Mutating a minibinder against a Bacillales monooxygenase

The target was an antibiotic biosynthesis monooxygenase from Bacillales.

Target sequence: MHIIHAHIHVKEEKRDAFLEEVKPLITGSQAEEGNITYRLYEDTEAPNQFVMLEEWVDQKAIDIHNETEHFKNFGKKAKDYFKQAPEVKVFAVTEQ

Starting binder: GSMTVEDVERILEEFRRRVREAMRRVEETGSEEAIREAQRLTQAWYPLFYELQALIDILEEEERQQ

The two are predicted to dock like this:
Amino acid sequence: MHIIHAHIHVKEEKRDAFLEEVKPLITGSQAEEGNITYRLYEDTEAPNQFVMLEEWVDQKAIDIHNETEHFKNFGKKAKDYFKQAPEVKVFAVTEQ
Amino acid sequence: GSMTVEDVERILEEFRRRVREAMRRVEETGSEEAIREAQRLTQAWYPLFYELQALIDILEEEERQQ
Repeated sequence: MHIIHAHIHVKEEKRDAFLEEVKPLITGSQAEEGNITYRLYEDTEAPNQFVMLEEWVDQKAIDIHNETEHFKNFGKKAKDYFKQAPEVKVFAVTEQ
Repeated sequence: GSMTVEDVERILEEFRRRVREAMRRVEETGSEEAIREAQRLTQAWYPLFYELQALIDILEEEERQQ
């Protein structure tokens, strides 16, 4: 199993647009065969700081995800919303 | 010459291939060195992806206006 934490910082004035545009990404990602979890969380103490918590069955599932239209379409507009480059970590784990 | 959508997509695919190879080494060895390299490449991949996808969007829009 692979876990991804994508830390996303959104411009205050772009919050509503980001939350609308991220919906097709979330829905599309959750429909992928190799997806276990794909959910957006917001820091309760830091507005507009999000983490996308992602769980994938393996690296092949992540490779497929990275080539999907829902991921690419979001990527084309992401700079308009982001305050800074996302900070992403990937963990290869065995669930106990 | 000027950069095309195809040129940008080729750069993205090459970097994605490097990430895949790094993760394969993690699966094969489990070594701390392989894990650190995979983390380093993954952390570089996503900012690059967003920059280059934004560039693709610009190039496609310019082409549509020709």

No experimental data were used, so all structures and effects on binding are computed predictions.

1. The first mutant carried R20K, F49V and E51G. Predicted binding was far weaker than for the starting binder, which remained the template, the best design so far. Binder R20 had rested against target D63, F49 against target F71, and E51 had formed a salt bridge with target K79. The mutant could not be placed reliably. Valine offers less nonpolar surface, and glycine removes the charge and tends to destabilize helices, but no single cause could be identified.

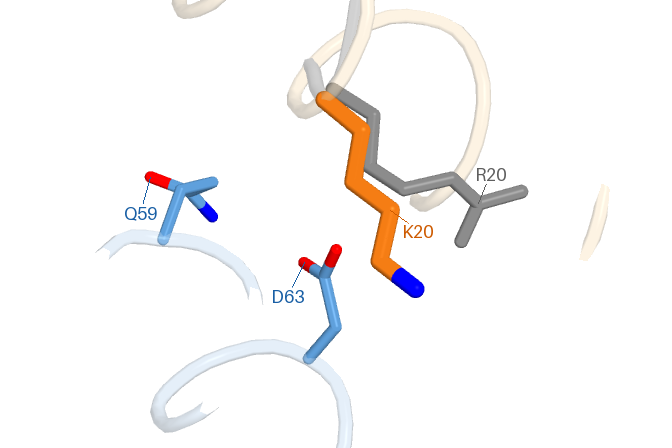
R20K near target Q59 and D63, with the mutant laid onto the earlier design's pose (old side chain gray, new one orange, target residues blue). Only one of the repeated predictions is pictured each time, with dashes for its possible hydrogen bonds; the text counts only contacts that most of the models share.

2. With Y50L, Q53I and A54W, all in the binder's second helix, the predicted effect was negative. Y50 had lain against target F74, G75, A78, F82 and P86, Q53 against target K72, G75 and K76, and A54 against target K79. The new binding mode was uncertain. Leucine may have covered that largely nonpolar patch less well than a ring, or tryptophan may have needed too much room.

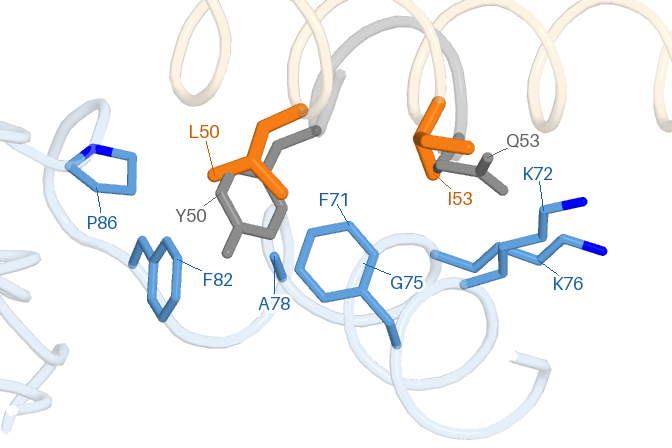
Y50L and Q53I with target F71, K72, G75, K76, A78, F82 and P86.

3. Combining Q43I, F49L and D57Y weakened the modelled interaction. Binder Q43 had only grazed target V88 and K89, while F49 met target F71 and D57 met target K76. No dependable complex emerged. Losing an aromatic pairing and an acid beside a lysine were both plausible costs.

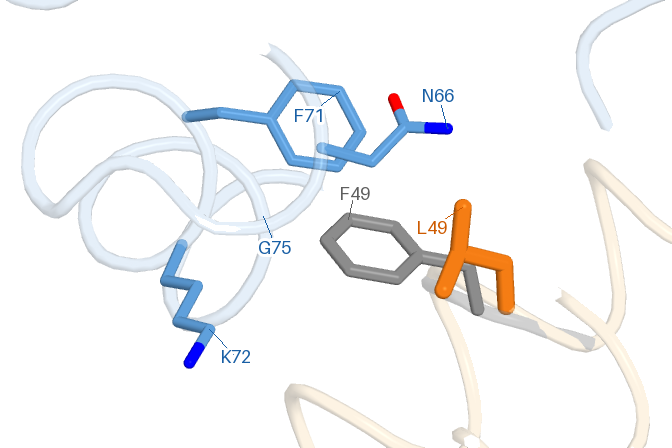
F49L with target N66, F71, K72 and G75.

4. R20M, Y46W and E60D together were predicted to be highly damaging. In the template, R20 touched target D63, Y46 lay against target F71 and V88, and E60 formed a salt bridge with target K76. The mutant's position was unresolved, leaving open whether the lost charge, the larger ring or the shorter acid mattered most.

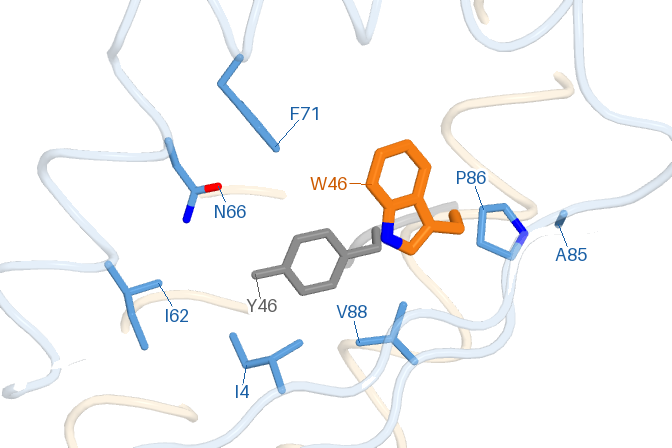
Y46W with target I4, I62, N66, F71, A85, P86 and V88.

5. Y50F and Q53M improved predicted binding, and this mutant became the template. Binder F50 kept the tyrosine's contacts with target F74, G75, A78, F82 and P86, and M53 kept the glutamine's with target K72, G75 and K76. The gain therefore probably came from better-matched chemistry. Phenylalanine has no hydroxyl to bury, and methionine can lie along the carbon chains of lysines. Their separate contributions were unknown.

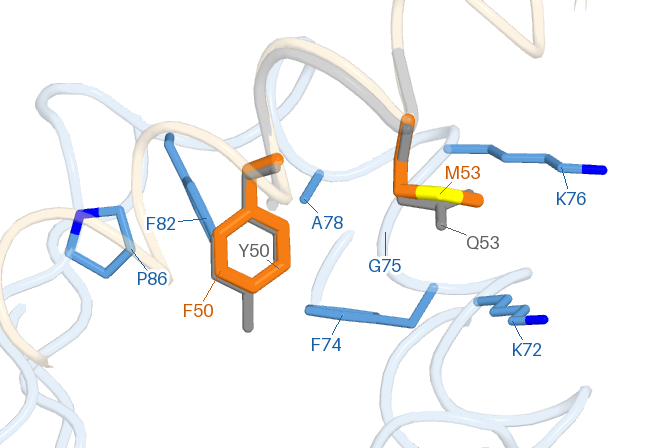
Y50F and Q53M with target K72, F74, G75, K76, A78, F82 and P86.

6. After Q43M and Y46L, predicted binding was sharply reduced. Binder Q43 had been marginal to the interface, whereas Y46 had spanned target F71 and V88. Leucine's shorter reach was a possible cause, but the mutant gave no trustworthy arrangement, and the methionine could also have contributed.

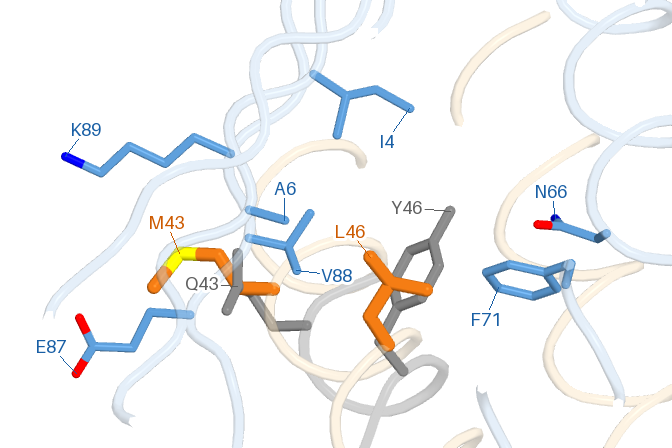
Y46L and Q43M with target I4, A6, N66, F71, E87, V88 and K89.

7. The pair R16D and F49M had a strongly negative predicted effect. R16, in the binder's first helix, had formed a salt bridge with target E67, and F49 had contacted target F71. The new contacts could not be established. Aspartate would be expected to repel E67, and methionine would give up the contact between rings.

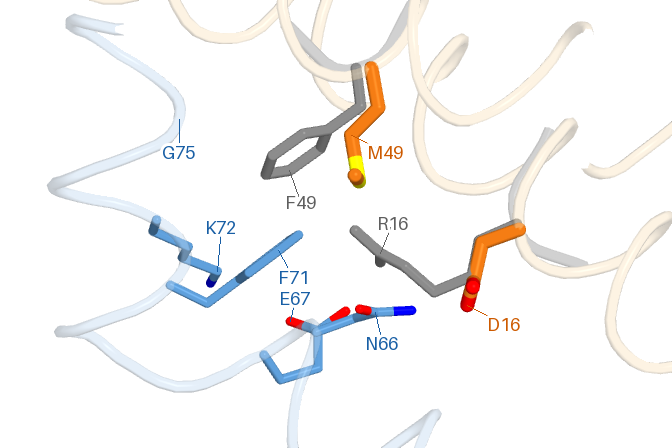
F49M and R16D with target N66, E67, F71, K72 and G75.

8. Introducing M53Q and E60K made the modelled interaction much weaker, with no well-defined complex. The first mutation restored the original glutamine beside target K72, G75 and K76. The second put a positive charge where binder E60 had paired with target K76. Since the starting binder had accommodated glutamine, charge reversal was the likelier main cause.

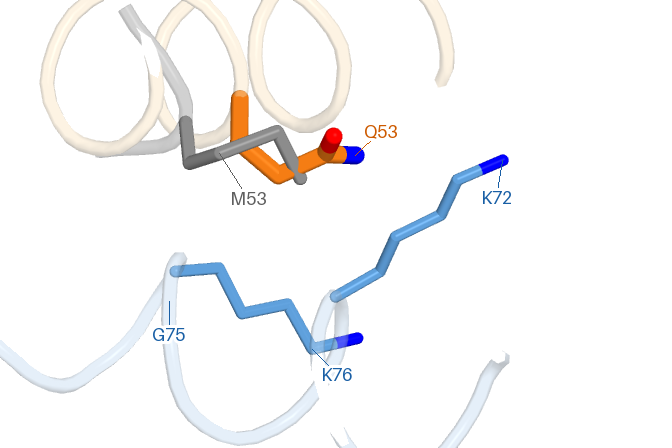
M53Q with target K72, G75 and K76.

9. For Q43I with F50S, predicted binding was far weaker, and the binder's placement was unclear. Binder Q43 had only skimmed target V88 and K89, but F50 had covered the patch around target F74, A78 and F82. A small, polar serine would leave that patch poorly covered, which probably explained much of the loss.

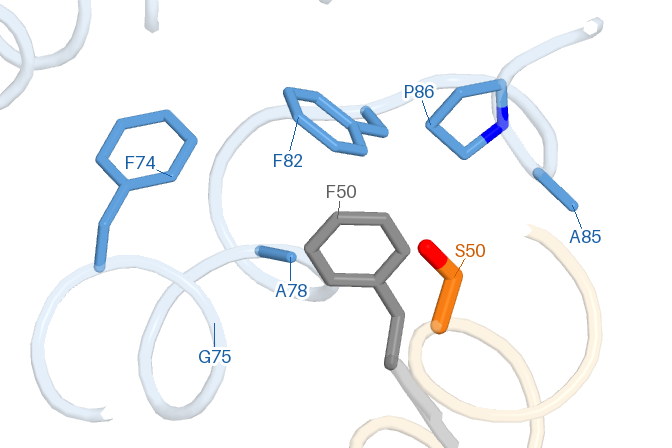
F50S with target F74, G75, A78, F82, A85 and P86.

10. T42S and Y46E were predicted to be damaging. Binder S42 still touched target V90, as threonine had. E46 stayed against target F71 but lost V88 and brought its negative charge close to target E54, a likely source of repulsion. A hydrogen bond from binder Q39 to the target V90 backbone and closer contact of Q43 with target V88 and K89 did not compensate.

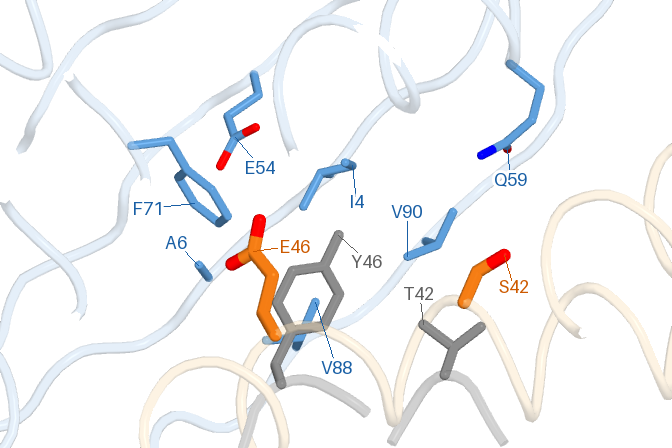
Y46E and T42S with target I4, A6, E54, Q59, F71, V88 and V90.

11. Q43E, W45Y and I56V strengthened the modelled interaction and were carried forward. Unlike the glutamine, binder E43 settled against target V88 and K89 and hydrogen-bonded to the V90 backbone. Y45 contacted target N66, which tryptophan had only brushed, while position 56 stayed at the fringe of target K76. Binder Y46 also gained a hydrogen bond to target N66, Q39 gained one to the target V90 backbone, and M23 reached target H2. The benefit may thus have been spread across the interface.

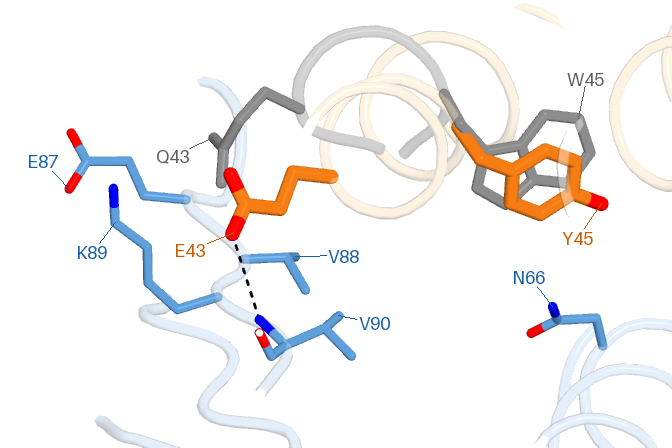
Q43E and W45Y with target N66, E87, V88, K89 and V90.

12. The predicted effect of E13R and E43Q was positive, giving a new template. Binder E13 had sat near the like-charged target E67. R13 made no lasting contact, so relief of repulsion was a more plausible benefit than a new bond. Restoring Q43 gave up the glutamate's close contacts, showing they were dispensable here. Binder M23 gained target V90 and A92, R20 shifted from target D63 to Q59, and Y45 lost target N66.

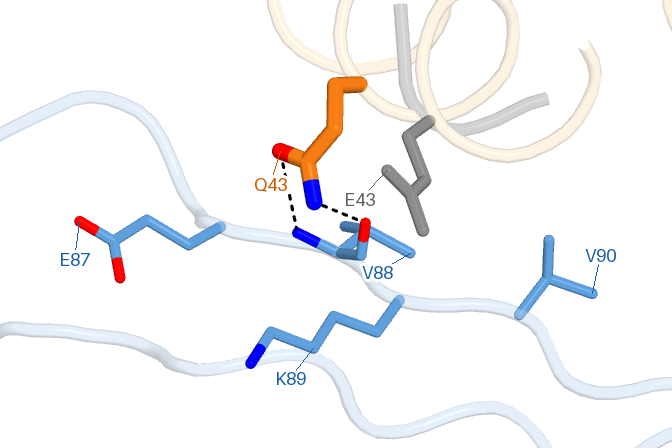
E43Q with target E87, V88, K89 and V90.

13. With E27Y and A38L, predicted binding was greatly reduced. Binder Y27 retained the glutamate's hydrogen bond to target H2, while L38 lacked even the alanine's slight contact with target V90. Binder M23 also lost V90. The bulkier residues may have disturbed the fit against the target's strands, although these modest changes did not fully explain so large a drop.

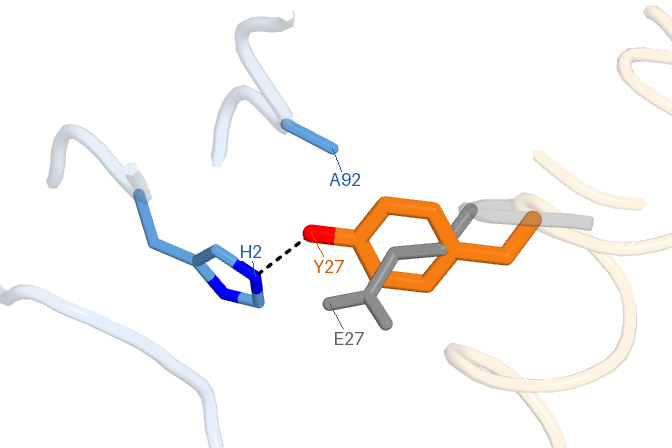
E27Y with target H2 and A92.

14. Predicted binding was weaker with E9D, A38S and E51A. Binder D9 preserved the salt bridge to target K72, but S38 lost a faint contact with target V90, and A51 gave up both the packing and the salt bridge with target K79. Binder Q39 lost its contact and hydrogen bond with V90 as well. These losses apparently outweighed a new salt bridge from binder D57 to K79 and closer contact between V56 and target K76.

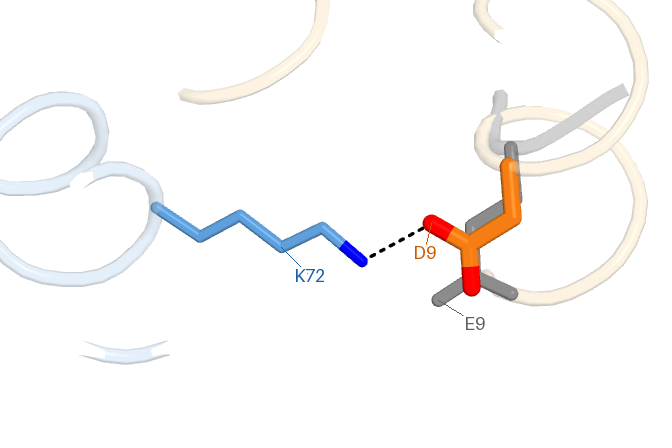
E9D with target K72.

15. E27L, Y46L and P47Y left predicted binding essentially unchanged, and the template was kept. Binder L27 lost the hydrogen bond to target H2. L46 kept target V88 but lost N66 and F71, while Y47 touched target A85 as proline had. Binder M23, Q39 and T42 also shed some packing. New hydrogen bonds from binder Q39 and Q43 to the backbones of target V88 and P86, respectively, may have offset this. Y46L had also been in mutant 6, so its effect may depend on the surrounding residues.

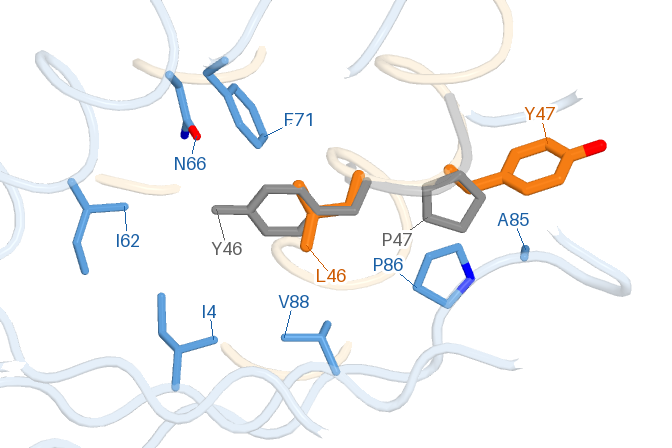
Y46L and P47Y with target I4, I62, N66, F71, A85, P86 and V88.

16. The modelled interaction weakened with R16N and E33A. Binder R16 had lain against target N66 and E67 and formed a salt bridge with E67, whereas the short, neutral N16 only grazed target D63 and N66. Binder Q39 also lost its packing against target V90. Position 33 had no persistent target contact before or after, so losing the arginine was the likely cause, consistent with mutant 7.

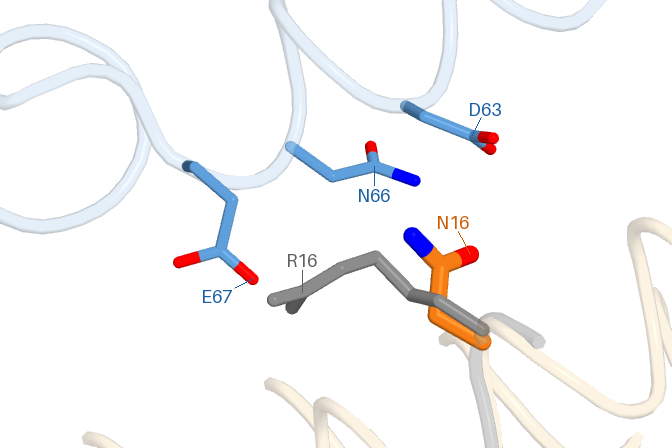
R16N with target D63, N66 and E67.

17. V19M and E27D were predicted to be advantageous and were kept. Binder M19, like valine, only brushed target Q59, and D27 maintained the hydrogen bond to target H2. The new contacts appeared elsewhere, as binder R16 and R20 both came against target D63. A small adjustment of the first helix may have seated these arginines better, but neither mutation could be credited alone.

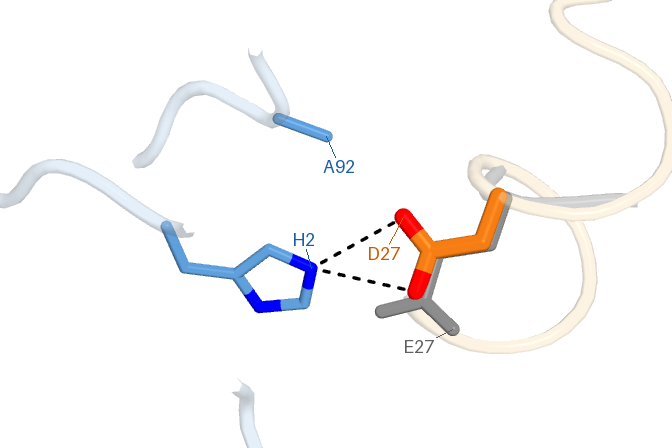
E27D with target H2 and A92.

Mutant 17 was the best design overall, with a confidently modelled interface and far stronger predicted binding than the starting binder. It retained E13R, V19M, E27D, W45Y, Y50F, Q53M and I56V.

Final binder: GSMTVEDVERILREFRRRMREAMRRVDETGSEEAIREAQRLTQAYYPLFFELMALVDILEEEERQQ

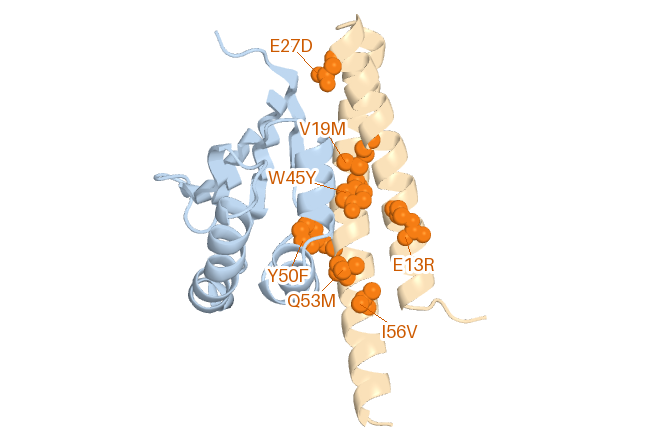
The whole final complex, with the target pale blue, the binder pale orange and side chains that differ from the start as orange spheres.

The predictions favored a nonpolar center on the binder's second helix: F50 against the patch around target F74, A78 and F82, M53 along target K72, G75 and K76, and F49 against target F71. Binder Y46 supplied both a ring for target F71 and V88 and a hydrogen bond to N66, although leucine was tolerated there in one combination. Along the target's strands, the preferred design used M23 and T42 to cover target V90, Q39 to hydrogen-bond to its backbone, and a short acid, D27, to meet target H2.

Around that center, the predictions favored complementary charges. Binder R16 and R20 paired with target E67 and D63, while the binder's acids E9, E51, D57 and E60 paired with target K72, K79, K77 and K76, respectively. They argued against acids at binder positions 13, 16 and 46, lysine at 60, loss of the acid at 51, smaller or nonaromatic residues at 49 and 50, and added bulk at 27 and 38 together. Because every mutant combined mutations, each single-position preference remains an inference.